# Engineering an antibody Fv against a WYL domain-containing protein

The target is a WYL domain-containing protein from Herbaspirillum, possibly a single domain of it.

Target sequence: MVSCYEITAESSPFTFLVWCAANDAQWFVSGVEIRHSTIGKLFPKRSLPGRYSSRPLALARGIHWCESVAYQLLEADVPEVPEEFVPPRARIIREMR

The binder is an antibody Fv with this starting sequence: VH: QVQLQESGPGLVKPSETLSLTCTVSGFSMSGRIFHWVRQAPGKGLEWLGVIFYDGNKNYNTPFTSRLTISVDTSKNQFSLKLSSVTAADTAVYYCARDVNGAHDHWGQGTLVTVSS VL: EIVLTQSPDFQSVTPKEKVTITCRASQSVSKSLHWYQQKPDQSPKLLIKHASESASGIPSRFSGSGSGTDFTLTINSLEAEDAATYYCQQTHGAPVTFGQGTKLEIK

Co-folded model of the target and the binder:
Amino acid sequence: MVSCYEITAESSPFTFLVWCAANDAQWFVSGVEIRHSTIGKLFPKRSLPGRYSSRPLALARGIHWCESVAYQLLEADVPEVPEEFVPPRARIIREMR
Amino acid sequence: QVQLQESGPGLVKPSETLSLTCTVSGFSMSGRIFHWVRQAPGKGLEWLGVIFYDGNKNYNTPFTSRLTISVDTSKNQFSLKLSSVTAADTAVYYCARDVNGAHDHWGQGTLVTVSS
Amino acid sequence: EIVLTQSPDFQSVTPKEKVTITCRASQSVSKSLHWYQQKPDQSPKLLIKHASESASGIPSRFSGSGSGTDFTLTINSLEAEDAATYYCQQTHGAPVTFGQGTKLEIK
């Protein structure tokens, strides 16, 4: 019923936890957490508004929310190296049990 | 110019509290992460702890009972207190800024000697 | 705690030679491995972040590679001012840890 996903990326200090749940065949993000590699949990777990027709859609929304918040928290710092030396970060999504 | 500057007494008596301040300039502390690192004479680097601008923090395990890190964004400062010091706490103390995990700027360091 | 072991502990090298320093982590740190240079009586200076990304203002002769547990810092065509101690650092998990350091001397 409730699925938990861990999202990481190379070179990122953030780990996102996204919980997806269903009610009456509608999926929603029942929880998100942002964890920093050396500080720990940055915010209390919270749910997100919105209902979706599938678990992948709810998950994508949860991930995008976490990315937007993490980016704003770091104040969009300019990379110190040319962009060709900072490859695009690939998400690693792992379902937790 | 991004700058970090450690300040505080260079001599501390055993059993007393070591207290240091890092003053930052050239950037906003908002959204930023700061570290304390020390280096005993002739030795390697030892991480002490980290603080987020909102006060969230984490300490290296041996120091959890003696270390306090705090931040005051209105003064552009974060600070370190290490209680019950011994000669083993003699070191150069560095403050550093964290950007995406890396310590991209460091203070010049301040030597603190623990001696009677 | 994630232990970082550098190799070698010390190396005496001739200018213009290629130098390779390794860092091995006791468990995977993904790409959250950084390299610092520390000259005598100075603070550490960031060289390479996230295993392979050059920090701002760092000469192109410095490069890094690796992922997971095995990482390398390379100095192509060593210069005299590169005499220093080099440290790797992981920020994959708390506590943040450093390697024991590699001291490079010229000659």
């Amino acid at each position: 019923m409730v699925s938990c996903y861990e999202i990481t990326a190379e070179s990122s200090p953030f780990t996102f936890l996204v919980w997806c749940a269903a009610n009456d065949a509608q999926w929603f993000v029942s929880g998100v957490e942002i964890r920093h590699s050396t500080i720990g949990k940055l915010f209390p777990k919270r749910s997100l508004p919105g209902r979706y027709s599938s678990r992948p859609l709810a998950l994508a929304r949860g991930i995008h929310w976490c990315e937007s918040v993490a980016y704003q928290l770091l104040e969009a710092d300019v990379p110190e190296v040319p962009e060709e030396f900072v490859p695009p970060r690939a998400r690693i999504i792992r379902e937790m049990r | 110019q991004v700058q970090l500057q450690e300040s505080g007494p260079g001599l501390v008596k055993p059993s007393e509290t070591l207290s240091l301040t890092c003053t930052v300039s050239g950037f906003s502390m908002s959204g930023r992460i700061f570290h304390w690192v020390r280096q005993a004479p002739g030795k390697g680097l030892e991480w002490l702890g980290v603080i987020f601008y909102d006060g969230n923090k984490n300490y290296n395990t041996p120091f959890t009972s003696r270390l306090t890190i705090s931040v005051d964004t209105s003064k552009n400062q974060f600070s370190l207190k290490l209680s019950s010091v011994t000669a083993a706490d003699t070191a150069v103390y560095y403050c550093a800024r964290d950007v995406n995990g890396a310590h991209d700027h460091w203070g010049q360091g301040t030597l603190v000697t623990v001696s009677s | 705690e994630i232990v970082l072991t550098q190799s070698p502990d010390f190396q005496s090298v001739t200018p213009k030679e290629k130098v390779t320093i390794t860092c091995r982590a006791s468990q995977s740190v993904s790409k959250s491995l950084h390299w610092y240079q520390q000259k005598p009586d100075q603070s550490p200076k960031l060289l390479i972040k996230h295993a392979s990304e050059s920090a701002s203002g760092i000469p192109s002769r410095f490069s890094g590679s690796g992922s997971g547990t095995d990482f390398t810092l390379t100095i192509n065509s060593l210069e005299a001012e590169d005499a220093a101690t080099y440290y790797c650092q992981q920020t994959h998990g708390a506590p943040v840890t450093f390697g024991q350091g590699t001291k490079l001397e010229i000659k």

Residues are numbered sequentially along each chain. The site centers on target His36 to Leu42, a stretch of strand and loop. At the start, heavy-chain CDR-H1 and CDR-H2 cover its side chains, while light-chain CDR-L3 meets target Ser37 and Thr38. All structures and binding outcomes here come from computation, not measurement.

Each variant is compared with the parent sequence, the best design up to that point.

## 1. Heavy-chain S30E

Ser30, in CDR-H1, makes no lasting target contact. Should the binder carry S30E, its affinity is predicted to hold steady. Glu30 also finds no partner, which probably explains the indifference, although heavy-chain Phe52 picks up target Phe43. The parent sequence stays.

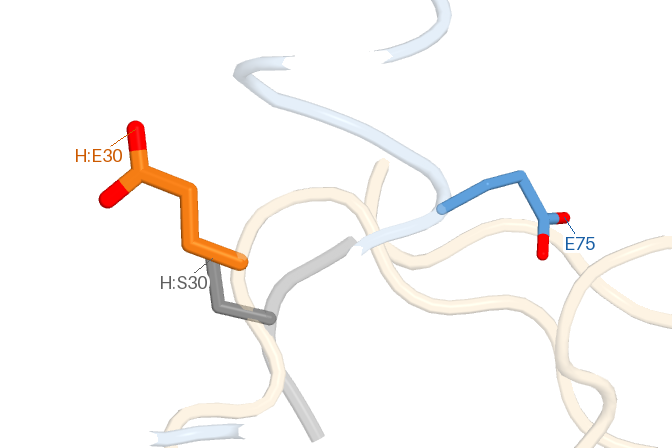
Heavy-chain S30E beside target Glu75, with the old side chain gray, the new one orange and the target blue. Only one of the repeated predictions is pictured each time, with dashes for its possible hydrogen bonds; the discussion ignores those that don't recur across predictions.

## 2. Heavy-chain N56A

Asn56, in CDR-H2, grazes target Ile39, Lys41 and Leu42. Calculations indicate that N56A favors complex formation, and it is carried forward.

Ala56 grazes the same residues. Heavy-chain Phe52 leaves target Ile39, and light-chain Ala94 loses a backbone hydrogen bond to target Ser37, so contacts do not explain the gain. Possibly a methyl group suits this largely hydrophobic patch better than an amide that must shed water.

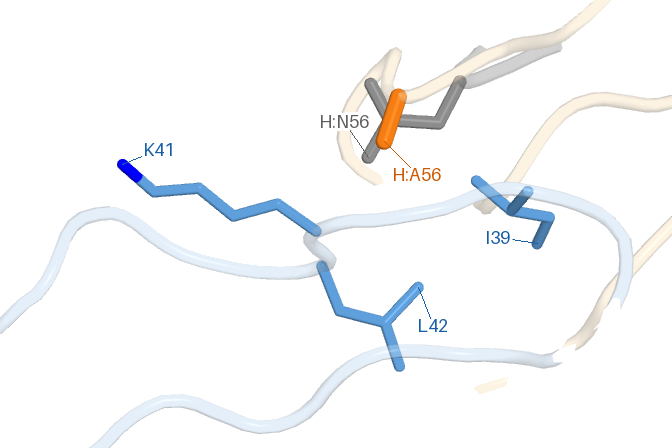
Heavy-chain N56A with target Ile39, Lys41 and Leu42.

## 3. Heavy-chain D98E

Asp98, in CDR-H3, has no stable partner on the target. The predicted grip of the D98E variant tightens, making it the parent sequence.

Glu98 hydrogen-bonds to target His36, and light-chain Lys31 and His50 settle against target Glu10 and Ser11, respectively. Since the charge is unchanged, the likely advantage is reach: an extra methylene brings the carboxylate to the histidine.

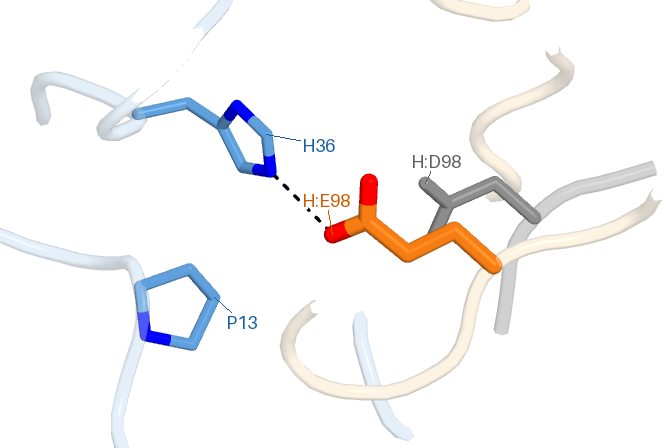
Heavy-chain D98E with target Pro13 and His36.

## 4. Heavy-chain R32K and E98D

Arg32, in CDR-H1, rests on target Ala76, while Glu98 bonds to target His36. There is reason to expect that R32K with E98D makes binding weaker, so neither is kept.

Lys32 retains Ala76 and heavy-chain Val99 joins it there, but the His36 bond and the light-chain contacts just gained disappear. Undoing variant 3 could account for the loss, leaving lysine's effect uncertain.

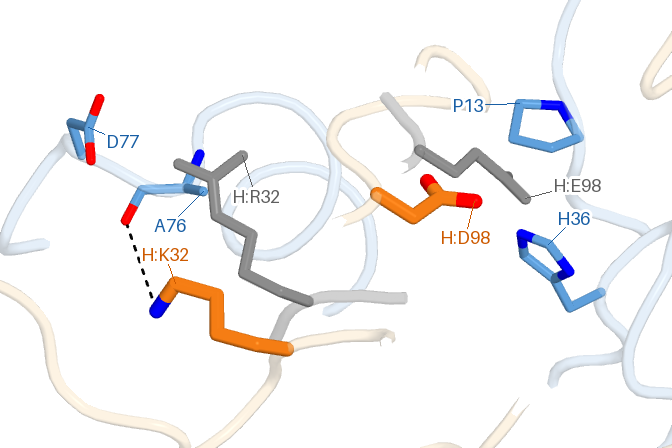
Heavy-chain R32K and E98D with target Pro13, His36, Ala76 and Asp77.

## 5. Heavy-chain V99N

Val99, in CDR-H3, brushes target Asp77. Should the binder carry V99N, its affinity is expected to stay about level. Asn99 skims target Glu75 and Asp77, and heavy-chain Arg32 leaves target Ala76. Neither valine nor asparagine seems engaged enough here to matter, and valine stays.

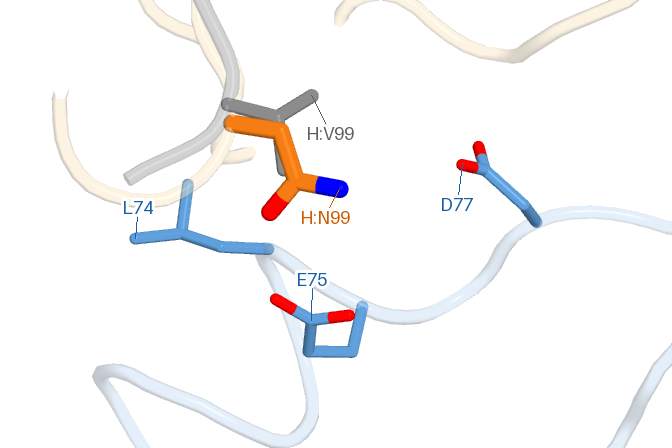
Heavy-chain V99N with target Leu74, Glu75 and Asp77.

## 6. Heavy-chain S30E and F52Y

Ser30 now lightly touches target Leu73, and Phe52, in CDR-H2, lies against target Leu42 and Phe43. Calculations indicate that S30E with F52Y favors the complex, and both enter the parent sequence.

Glu30 grazes target Gln72, while Tyr52 keeps Leu42 but releases Phe43. Elsewhere in the heavy chain, Arg32 trades target Ala76 for Phe85, Ile33 gains target Phe14, and Ala56 closes on target Leu42. This wider adjustment may underlie the gain. The neutrality of S30E in variant 1 points toward the tyrosine, but F52Y is not tested alone.

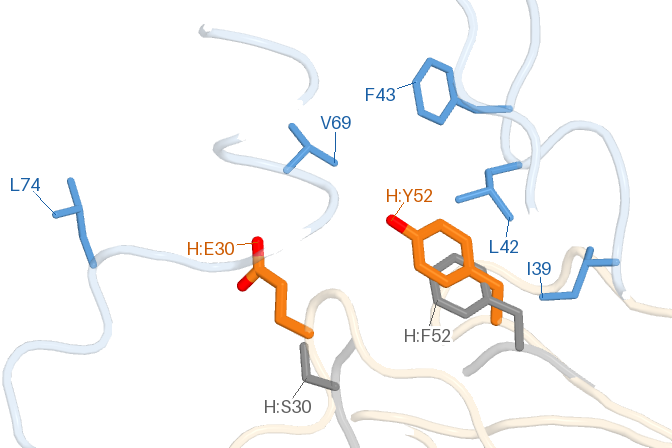
Heavy-chain F52Y and S30E with target Ile39, Leu42, Phe43, Val69 and Leu74.

## 7. Heavy-chain R32E

Arg32 now lies against target Gln72 and Phe85. The modelled grip of the R32E variant loosens sharply, and arginine stays.

Glu32 holds no contact, the binder shifts, and heavy-chain Asn100 loses target Tyr71. Arginine's long, positive side chain plausibly suits an aromatic ring in an acidic neighborhood, where a shorter, negative one would be repelled.

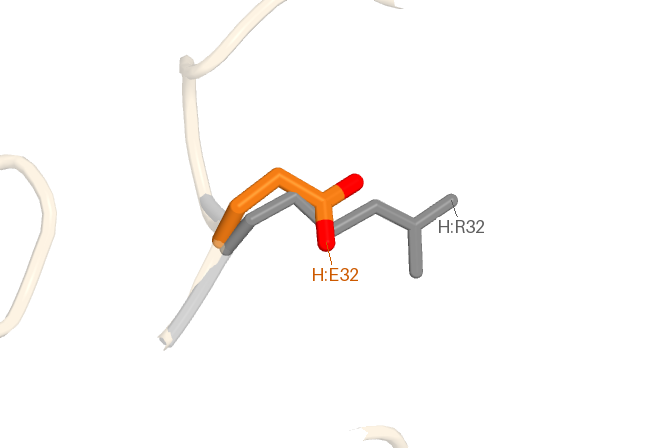
Heavy-chain R32E, with the old binder laid onto the new pose and no target residue near enough to draw.

## 8. Heavy-chain Y52R

Tyr52 sits against target Leu42. There is reason to expect that Y52R makes binding much weaker, and it is dropped.

Arg52 keeps Leu42 and adds a hydrogen bond to the backbone of target Val69. However, heavy-chain Arg32 loses target Phe85, and heavy-chain Asn100 loses target Tyr71. A ring here may support packing across the interface that a new hydrogen bond cannot replace.

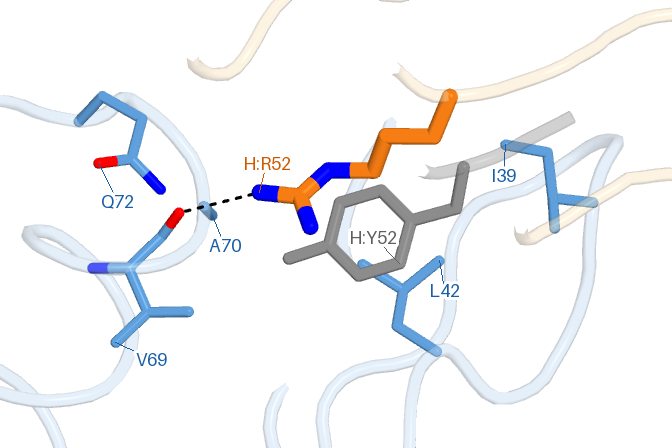
Heavy-chain Y52R with target Ile39, Leu42, Val69, Ala70 and Gln72.

## 9. Heavy-chain R32K and A56T

Arg32 contacts target Gln72 and Phe85, and Ala56 contacts target Leu42. Should the binder carry R32K and A56T, its affinity is predicted to fall, so the parent sequence stands.

Lys32 only brushes Gln72, and Thr56 leans on target Ile39 instead of Leu42. Losing the flat guanidinium group, adding a branched side chain, or both could be responsible.

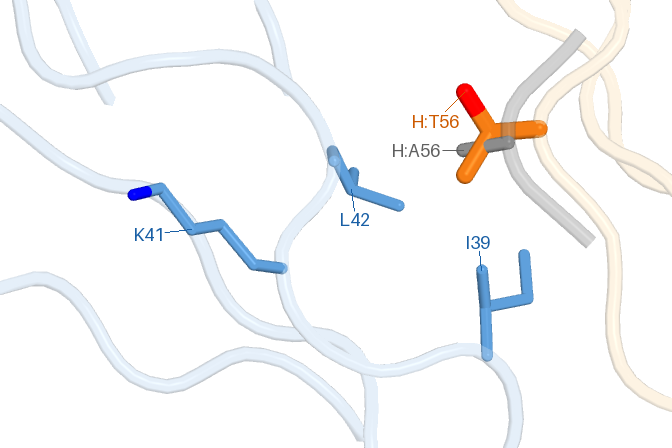
Heavy-chain A56T with target Ile39, Lys41 and Leu42.

## 10. Heavy-chain A56L

Ala56, resting on target Leu42, now changes alone. Calculations indicate that A56L disfavors complex formation, and alanine stays.

Leu56 reaches both target Ile39 and Leu42, so lost contact is no explanation. Because alanine outperforms both polar asparagine and nonpolar leucine, small size is probably what counts.

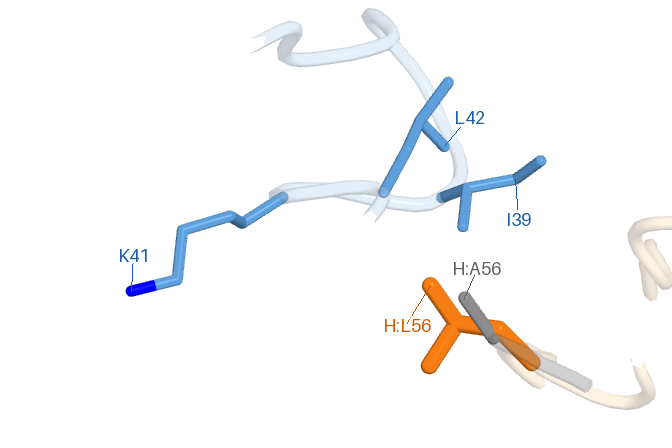
Heavy-chain A56L with target Ile39, Lys41 and Leu42.

## 11. Light-chain K49H and H92T

Framework Lys49 has no persistent target contact, and His92, in CDR-L3, skims target Ser37. With K49H and H92T, the predicted grip neither tightens nor loosens, and neither is retained.

Both replacements remain equally peripheral. The backbone of heavy-chain Gly31 gains a hydrogen bond to target Gln72 while heavy-chain Arg32 loses target Phe85, changes that may cancel.

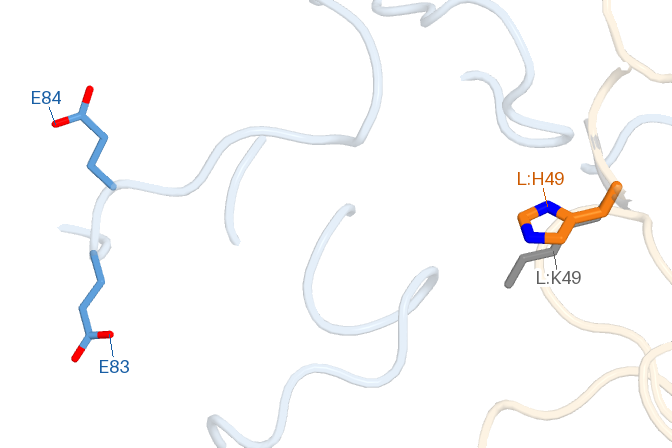
Light-chain K49H with target Glu83 and Glu84.

## 12. Light-chain G93S

Gly93, in CDR-L3, makes glancing contact with target Ser37 and Thr38. There is reason to expect that G93S makes binding neither stronger nor weaker. Ser93 touches them just as lightly, suggesting room for a small side chain but no reward. Glycine stays.

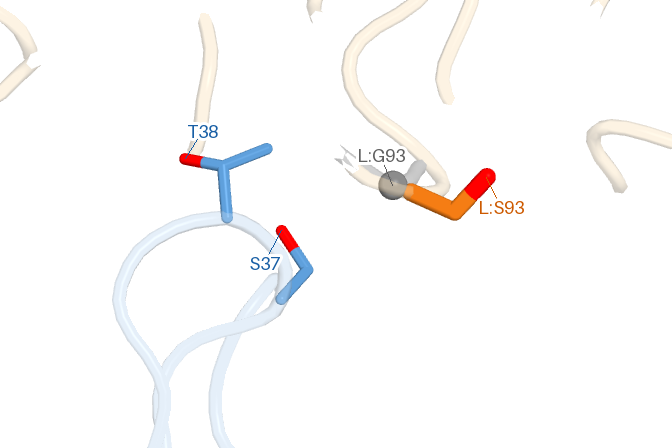
Light-chain G93S with target Ser37 and Thr38.

## 13. Heavy-chain V50H

Val50, in CDR-H2, presses against target Ile39. Should the binder carry V50H, its affinity is predicted to fall steeply, so valine remains.

The variant cannot be placed reliably on the target, leaving its contacts unknown. A larger, polar ring may not fit where valine meets isoleucine.

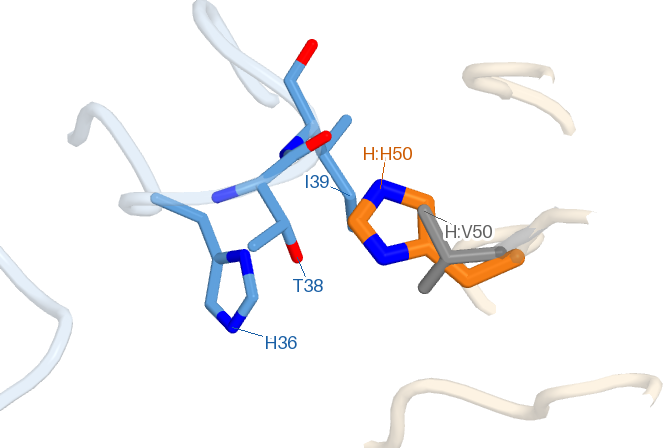
Heavy-chain V50H laid onto the earlier design's pose, with target His36, Thr38 and Ile39.

## 14. Heavy-chain D54S and E98A

Asp54, in CDR-H2, grazes target Leu42 and Phe43, while Glu98 both lies against and hydrogen-bonds to target His36. Calculations indicate that D54S with E98A strongly disfavors the complex, and both are discarded.

Ser54 bonds to the Leu42 backbone and meets Phe43, but Ala98 loses His36 and the binder shifts. New contacts form at target Leu73 and Ala76 as others break at Phe14, Glu84 and Phe85. Variant 3 makes the missing glutamate the likelier cause, though the mutations are not separated.

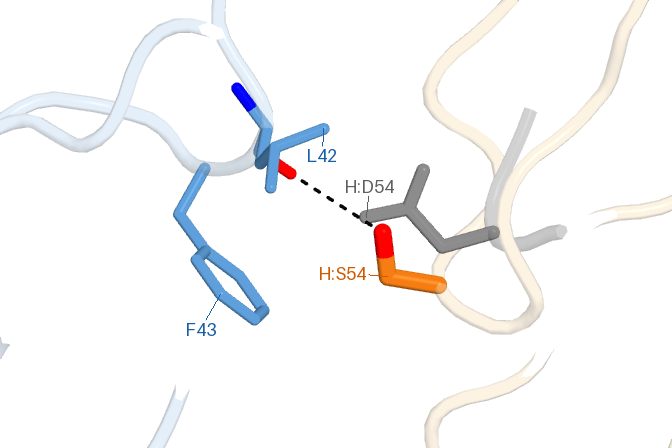
Heavy-chain D54S with target Leu42 and Phe43.

## 15. Heavy-chain R32W and E98S

Arg32 engages target Gln72 and Phe85, and Glu98 holds target His36. With R32W and E98S, the computed grip loosens greatly, and the parent sequence stands.

No trustworthy arrangement of the complex emerges. Serine is probably too short to reach His36, and tryptophan may fit poorly in arginine's place, but their shares are unknown.

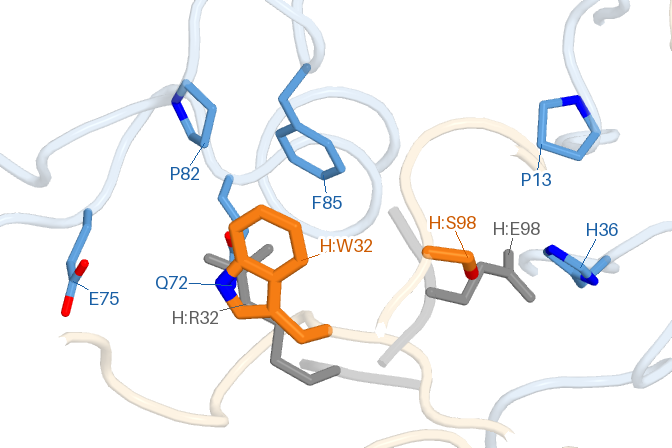
Heavy-chain R32W and E98S with target residues including His36, Gln72 and Phe85.

## What this target wants from a binder

The best design is variant 6, carrying heavy-chain S30E, F52Y, N56A and D98E. It is predicted to bind far better than the start, with a confidently modelled interface.

Final sequence: VH: QVQLQESGPGLVKPSETLSLTCTVSGFSMEGRIFHWVRQAPGKGLEWLGVIYYDGAKNYNTPFTSRLTISVDTSKNQFSLKLSSVTAADTAVYYCAREVNGAHDHWGQGTLVTVSS VL: EIVLTQSPDFQSVTPKEKVTITCRASQSVSKSLHWYQQKPDQSPKLLIKHASESASGIPSRFSGSGSGTDFTLTINSLEAEDAATYYCQQTHGAPVTFGQGTKLEIK

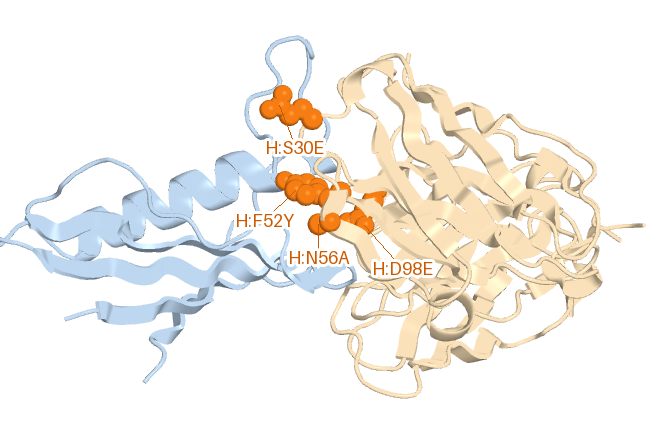
The final complex, with the target pale blue, the binder pale orange and side chains that differ from the start as orange spheres.

In the heavy chain, the predictions favor glutamate at 98, long enough to bond to target His36, and arginine at 32, against target Gln72 and Phe85. Over target Ile39 and Leu42, they favor compact, nonpolar Val50, small Ala56 and an aromatic ring at 52, with tyrosine doing best alongside Glu30.

Other heavy-chain contacts support these: Ile33 covers target Phe14, His36 and Ile39, Asn58 bonds to the target Thr38 backbone, and Val99 and Asn100 meet helical target residues Glu84, Phe85 and Tyr71. Light-chain Lys31, His50, Thr91, Ala94 and Val96 hold the target loops at Glu10, Ser11, Ser37 and Thr38. Heavy-chain Asp104 lies near target Glu84, a possible repulsion left untested.

The predictions argue against an acid at heavy-chain 32, histidine at 50, arginine at 52, bulk at 56 and shorter side chains at 98. They are largely indifferent to the peripheral substitutions tried, and they favor preserving the overall fit above adding any single contact.